# Fitting a Nanobody to an Imelysin-like Protein

An aspartate places its negative charge beside a stretch of nonpolar side chains on the helices of the target, an imelysin-like domain-containing protein from Alphaproteobacteria. The binder facing it is a 122-residue nanobody. All structures and binding effects described here are computed rather than measured.

Target sequence: MILAALVGLLLVSNASFDPQLTAPMGLAAIQPGTQMSRHQKTAVLRPLIRSANDCVARAVAANPRFHKHEDAGEVNELIVVAMDACIDAMRAMISAHDRLFGEGSGEAFFMGPYLDVLPATVNKLVNDTTE

Starting nanobody: DVQLVESGGGSVQAGGSLRLSCAASGRTSSTIIMAWFRQAPGKEREFVVAIALVLGLRSYADSVKGRFTISVDNAKDTVYLQMNSLKPEDTAVYYCAARPLTPGGRPYYDYWGLGTQVTVSS

In silico complex, binder last:
Amino acid sequence: MILAALVGLLLVSNASFDPQLTAPMGLAAIQPGTQMSRHQKTAVLRPLIRSANDCVARAVAANPRFHKHEDAGEVNELIVVAMDACIDAMRAMISAHDRLFGEGSGEAFFMGPYLDVLPATVNKLVNDTTE
Amino acid sequence: DVQLVESGGGSVQAGGSLRLSCAASGRTSSTIIMAWFRQAPGKEREFVVAIALVLGLRSYADSVKGRFTISVDNAKDTVYLQMNSLKPEDTAVYYCAARPLTPGGRPYYDYWGLGTQVTVSS
């Protein structure tokens, strides 16, 4: 449910503003129990998701077996290998998801919508860059 | 393609234990998740447990939490299901399934074993 919306934001370059994100940080510091909006939670997660994706893309591009515009199935094997080098970034993303959306939600996000979209995201990153 | 072969099924009394194995062969290098499903007579197939091979993240159905444990060998080509404190309600054909890393929109699990019968009698 919530997980599909977060992955979708990785594929869209536009950020939407939520009026609840304009609350002053000083006032939030003195107000106990303030709940974050969905937009605020997404804004916290977006850079962590991007960091995990960028880590995987860099590791794929650095693999000696990688060739640009290679078949997507062959790139997917390199993605699986690359994920071992990116465990810290992925765990940071999963842990943040748990804190924002509840215990256990990060694992469901990772195993479902994140992995569903990751191949397309990484293929675009490694084939659209000059590196 | 991936081929999956389950073993270790059998009959056991309630409270007993069984250990299922699932051996994966073929083009397994893009497999990211291994899972167990089960199907009792007259019921739909239901999720039991999954493991993400890279991070070791595990997801259990509520009905088996604390009783079942999924694990994988060092080569990540054999997955085990340790089933403890078995109940008659656990009686089913247990299927191993594998999810390769594929572009979106696809069913989560492309590869399935033929299943192994587990029978728990009172």

Numbering is sequential along each chain, not by antibody convention, and residues belong to the binder unless marked as the target's. Initially, the CDR1 loop meets target Glu77, Met111 and Leu115, CDR2 covers the region around target Phe110, and CDR3 reaches from target Asn76 to Asp116. Each variant is built on the best design so far and compared with it.

## The binding loops

The first variant has proline in place of Arg58, which grazes target Glu107, and proline in place of Gly105, which has no stable contact. Together these mutations are predicted to favor binding, and both are kept. Pro58 brushes target Glu107 and Met111, Pro105 brushes target Asp116, and Ala52 now rests against target Phe110. The prolines may help by stiffening the backbone.

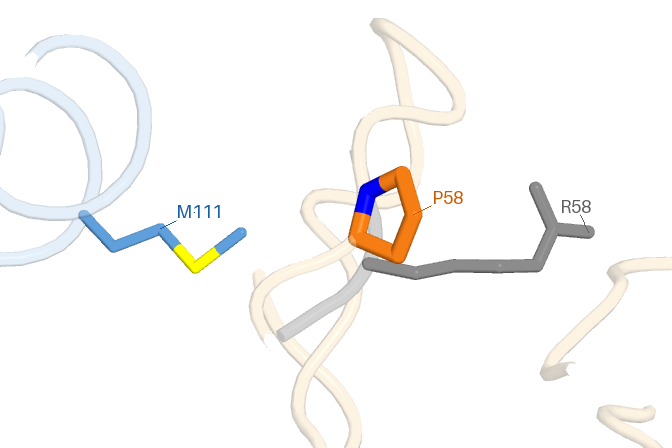
Proline in place of Arg58 near target Met111, with the old side chain gray, the new one orange and the target residue blue. In every panel, a dashed line is a polar contact in that particular model; the discussion ignores those that don't recur across predictions.

Next come glycine in place of Leu55 and tyrosine in place of Arg99. The leucine lies against target Ile87, Met90 and Phe110, its backbone hydrogen-bonded to target Arg91. The arginine forms a salt bridge with target Asp116 and a hydrogen bond to the backbone of target Met111. The predicted binding outlook is strongly negative. No reliable bound arrangement emerges, plausibly because nonpolar packing and charge pairing are removed together.

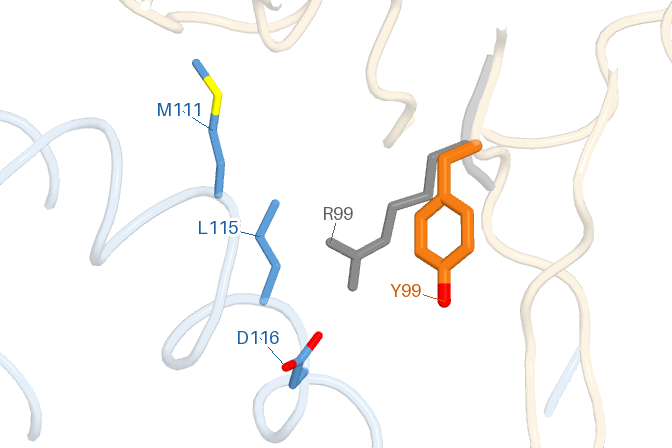
Tyrosine in place of Arg99, overlaid on the earlier pose with target Met111, Leu115 and Asp116.

Another variant has threonine in place of Ser30, valine in place of Ile32 and glycine in place of Pro107. Ser30 skims target Glu77 and Val80, Ile32 contacts target Val80, Met83 and Leu115, and Pro107 has no lasting partner. The substitutions enhance predicted affinity and are carried forward. Thr30 settles against target Asn76 and Glu77, while Val32 retains only target Leu115. Leu55 gains packing with target Arg91, and hydrogen bonds join Thr102 to target Asn76 and Tyr108 to target Asp116, which loses its backbone bond to Gly104. The loops appear to settle differently, and no single mutation can be credited.

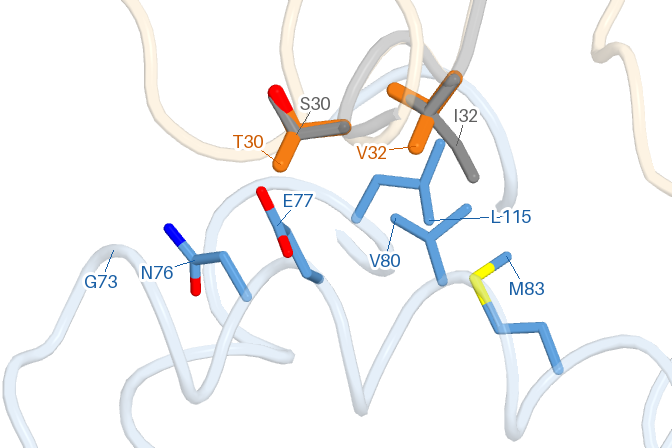
Valine in place of Ile32 and threonine in place of Ser30, with target Asn76, Glu77, Val80 and Leu115.

## CDR3 and its polar partners

Lysine in place of Arg99, the partner of target Met111 and Asp116, accompanies asparagine in place of Arg106, which has no steady contact. The target is expected to associate with this variant about as readily as with the best design so far, which stands. Lys99 keeps the salt bridge but not the hydrogen bond, and Thr102 and Tyr108 lose their bonds to target Asn76 and Asp116. New bonds to those residues from the backbones of Leu101 and Asn106 may compensate.

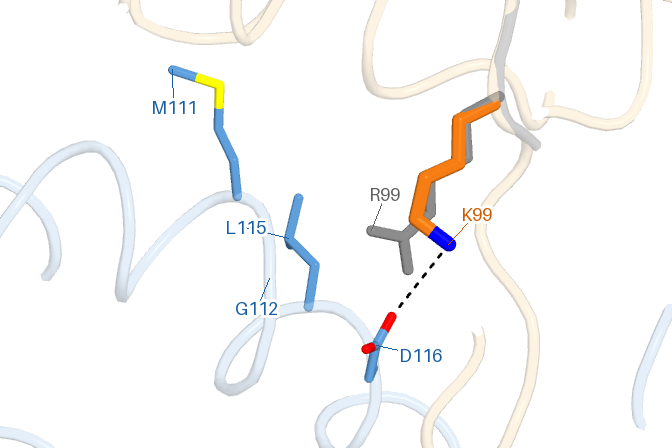
Lysine in place of Arg99, with target Met111, Gly112, Leu115 and Asp116.

Now consider serine in place of Thr102, which hydrogen-bonds to target Asn76, and leucine in place of Tyr108, which hydrogen-bonds to target Asp116 and the Met111 backbone. In this binder, the pair leaves modelled binding about the same and is not kept. Ser102 only grazes target Asn76 and Pro119, and Leu108 disengages. The lost bonds may be worth little because water can replace them.

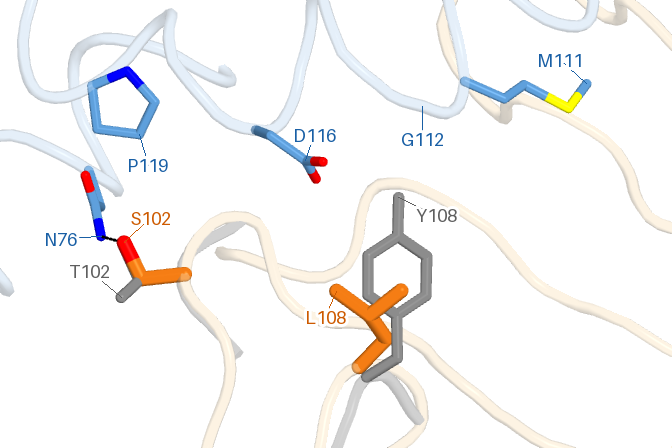
Leucine in place of Tyr108 and serine in place of Thr102, with target Asn76, Met111, Asp116 and Pro119.

Leucine in place of Val54, which contacts target Met83 and Asp84, is combined with asparagine in place of the salt-bridging Arg99. These mutations are predicted to disfavor binding strongly. Leu54 retains only target Met83, Asn99 finds no stable partner, and Thr102 and Tyr108 lose hydrogen bonds. A short, neutral amide probably cannot replace a long cation opposite target Asp116, although Leu54 may share the blame.

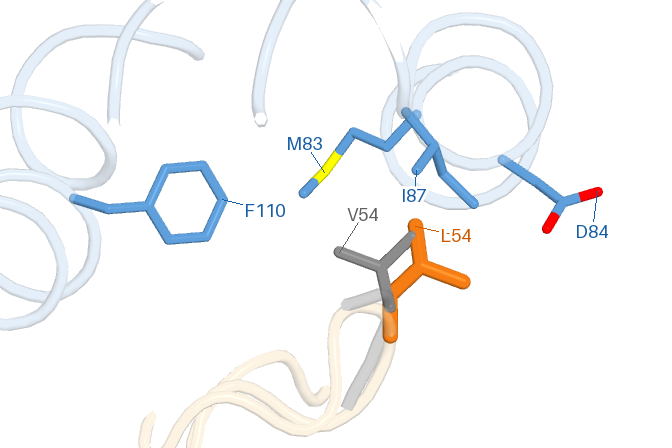
Leucine in place of Val54, with target Met83, Asp84, Ile87 and Phe110.

## The nonpolar face

The next variant has phenylalanine in place of Ser29, lysine in place of Ile33 and threonine in place of Leu55. Ser29 hydrogen-bonds to target Glu77, Ile33 covers target Met111 and Leu115, and Leu55 meets target Ile87, Arg91 and Phe110. The computed outlook for binding is strongly negative. Phe29 loses the hydrogen bond, Lys33 leaves target Leu115, and Thr55 keeps its backbone bond but packs only against target Phe110. Polar groups are likely costly where hydrocarbons previously met.

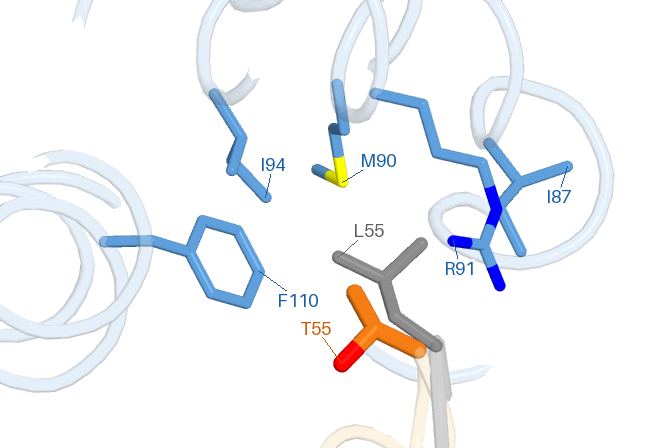
Threonine in place of Leu55, with target Ile87, Met90, Arg91 and Phe110.

Phenylalanine in place of Ala50 comes with valine in place of Pro58. Both old residues brush target Met111, and the proline also brushes target Glu107. The substitutions reduce predicted affinity. Phe50 presses against target Met111, but Val32, Leu57 and Ser59 lose their packing with target Leu115, Ile94 and Met111, respectively. The added bulk may prop the surfaces apart.

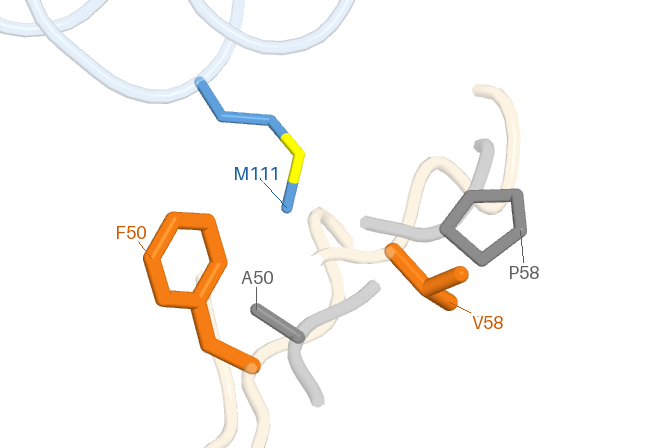
Phenylalanine in place of Ala50 and valine in place of Pro58, with target Met111.

Valine in place of Ile33, which covers target Met111 and Leu115, is paired with asparagine in place of Tyr108, a partner of target Met111 and Asp116. This variant is predicted to associate about as readily as the best design so far and is set aside. Val33 retains target Met111, while Asn108 makes no steady contact. Position 33 seems to tolerate a smaller nonpolar residue, and the tyrosine again looks dispensable.

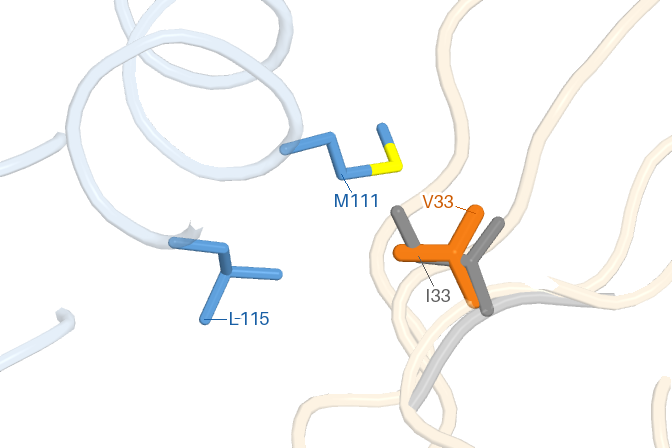
Valine in place of Ile33, with target Met111 and Leu115.

Valine in place of Ala50 and histidine in place of Tyr108, both neighbors of target Met111, accompany valine in place of Leu101, which nestles among target Asn76, Ile79, Val80 and Pro119. In this binder, the combination reduces modelled binding. Val101 no longer reaches target Ile79, and His108 disengages. Val50 meets target Met111 while Val32 and Ser59 lose packing, as they do with Phe50. Crowding at 50 and shortened reach at 101 are both plausible causes.

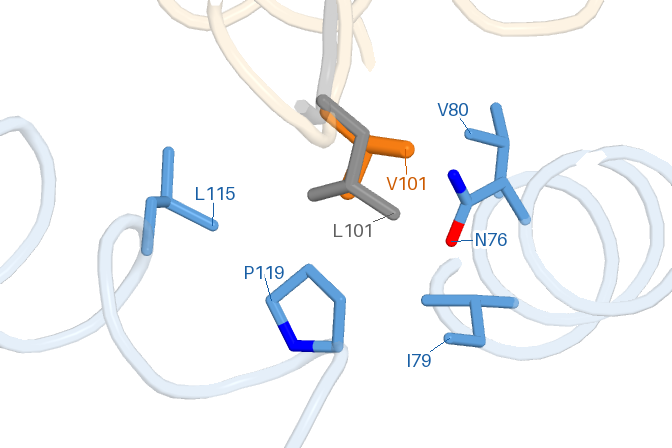
Valine in place of Leu101, with target Asn76, Ile79, Val80 and Pro119.

Glutamine in place of Leu101 alters the same patch, alongside valine in place of Leu57, which contacts target Ile94 and Glu107. The mutations are computed to disfavor binding greatly. Gln101 makes hydrogen bonds with target Asn76 and the Leu115 backbone but gives up target Ile79 and Val80, while Val57 loses target Ile94. The polar bonds apparently fail to repay the lost nonpolar packing.

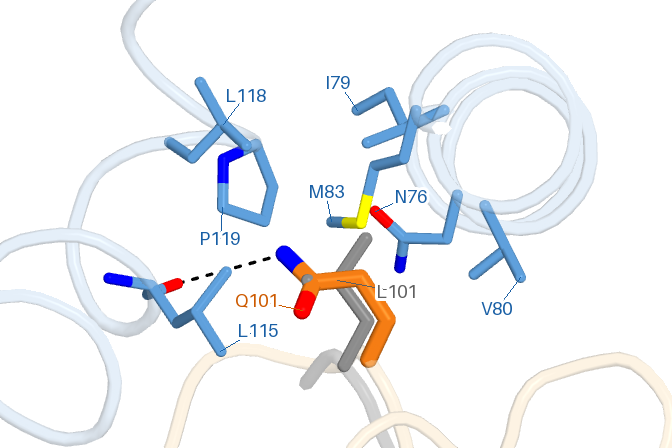
Glutamine in place of Leu101, with target Asn76, Ile79, Val80, Leu115 and Pro119.

## CDR2 and the surrounding charges

Asparagine in place of Arg27, which skims target Glu77, joins glutamate in place of Leu57, the neighbor of target Ile94 and Glu107. The predicted binding outlook is negative. Asn27 has no stable contact. Glu57 forms a salt bridge with target Arg91 but sits close to target Glu107, so repulsion and lost packing probably outweigh the new pairing.

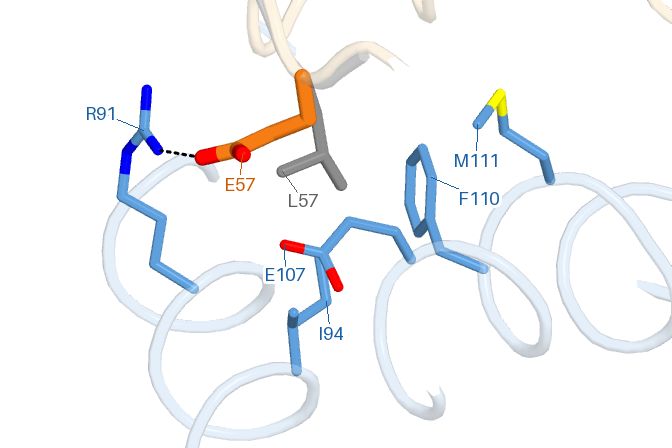
Glutamate in place of Leu57, with target Arg91, Ile94 and Glu107.

Another variant has histidine in place of Arg27, tryptophan in place of Val54 and phenylalanine in place of Arg99. The old residues face target Glu77, Met83 with Asp84, and Met111 with Asp116, respectively. The substitutions sharply reduce predicted affinity. The nanobody shifts, with Trp54 against target Met83, Phe110 and Met111, and Phe99 grazing target Ile87 and Arg91. The bulky indole and missing salt bridge may both contribute.

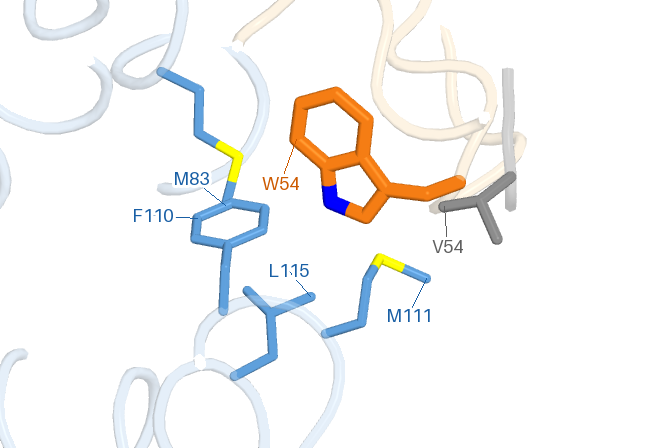
Tryptophan in place of Val54, with target Met83, Phe110 and Met111 and the old binder overlaid on the new pose.

Arginine in place of Gly56 and asparagine in place of Arg106 change residues with no steady target contact. This variant is expected to associate more readily than the best design so far, and replaces it. Neither new residue engages the target, but framework Lys76 gains a salt bridge with target Asp84. The effect may be indirect, since contacts at the mutated positions do not explain it.

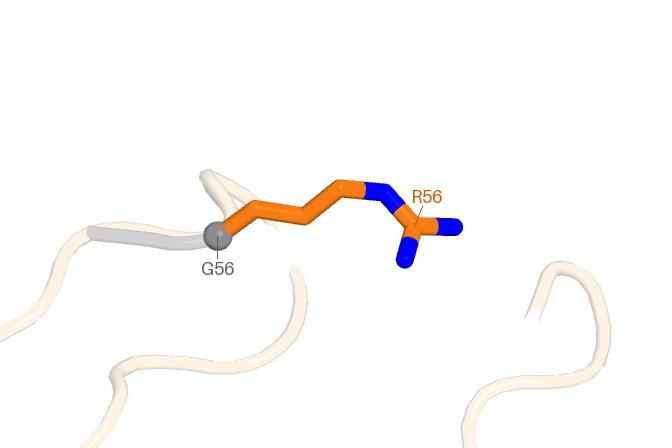
Arginine in place of Gly56, with no target residue near enough to draw.

Next come threonine in place of Ser29, proline in place of Ala52 and isoleucine in place of Val54. Ser29 rests on target Glu77, Ala52 on target Phe110 and Met111, and Val54 on target Met83, Asp84 and Ile87. In this binder, the mutations greatly reduce modelled binding. Thr29 and Pro52 keep the same partners, while Ile54 trades target Ile87 for Phe110. Leu55 loses its packing with target Met90 and its backbone bond to target Arg91, suggesting a distorted CDR2.

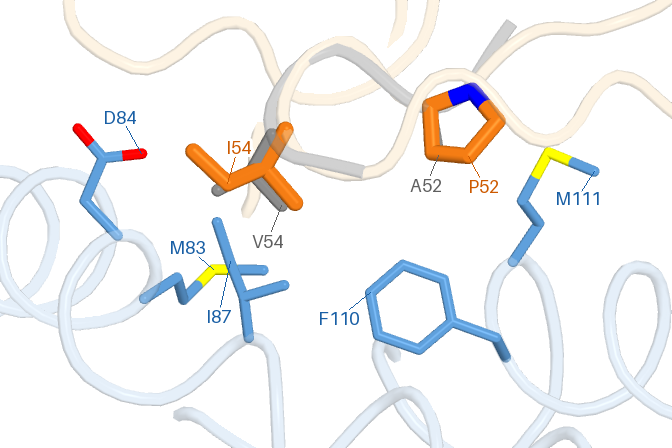
Isoleucine in place of Val54 and proline in place of Ala52, with target Met83, Ile87, Phe110 and Met111.

Glycine in place of Thr30, which contacts target Asn76 and Glu77, accompanies lysine in place of Arg99, the partner of target Met111 and Asp116. The pair is predicted to disfavor binding. Gly30 merely brushes target Val80, Lys99 keeps only the salt bridge, and Ser29 leaves target Glu77, although Arg27 now pairs with it. Since Lys99 is tolerated in an earlier combination, a loosened CDR1 is a plausible cause.

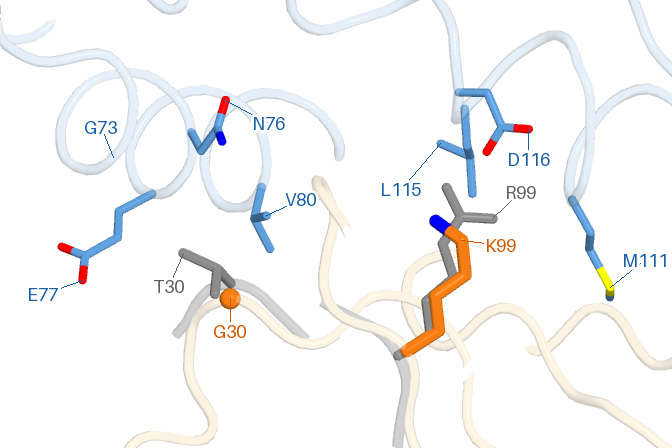
Lysine in place of Arg99 and glycine in place of Thr30, with target Asn76, Glu77, Met111 and Asp116.

## The whole interface

The best design overall carries Thr30, Val32, Arg56, Pro58, Pro105, Asn106 and Gly107. It is predicted to bind far better than the starting nanobody, through a confidently modelled interface.

Final sequence: DVQLVESGGGSVQAGGSLRLSCAASGRTSTTVIMAWFRQAPGKEREFVVAIALVLRLPSYADSVKGRFTISVDNAKDTVYLQMNSLKPEDTAVYYCAARPLTPGPNGYYDYWGLGTQVTVSS

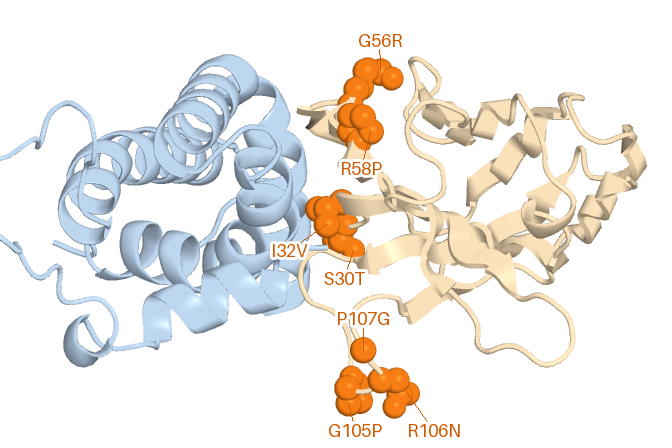
The final complex, with the target pale blue, the binder pale orange and side chains changed from the start as orange spheres.

Because the mutations come in groups, preferences at single positions remain inferences. The predictions favor leucine at 55 and 57 around target Phe110, leucine at 101 against target Ile79 and Val80, and a nonpolar residue at 33 over target Met111. They also favor compact residues at 50, 52 and 54, threonine at 30, and a long cation at 99, preferably arginine, opposite target Asp116. Framework Lys76 pairs with target Asp84, while positions 102 and 108 appear tolerant.

The predictions argue against a neutral residue at 99, shorter or polar replacements for those leucines, a negative charge beside target Glu107, and extra bulk at the compact CDR2 positions.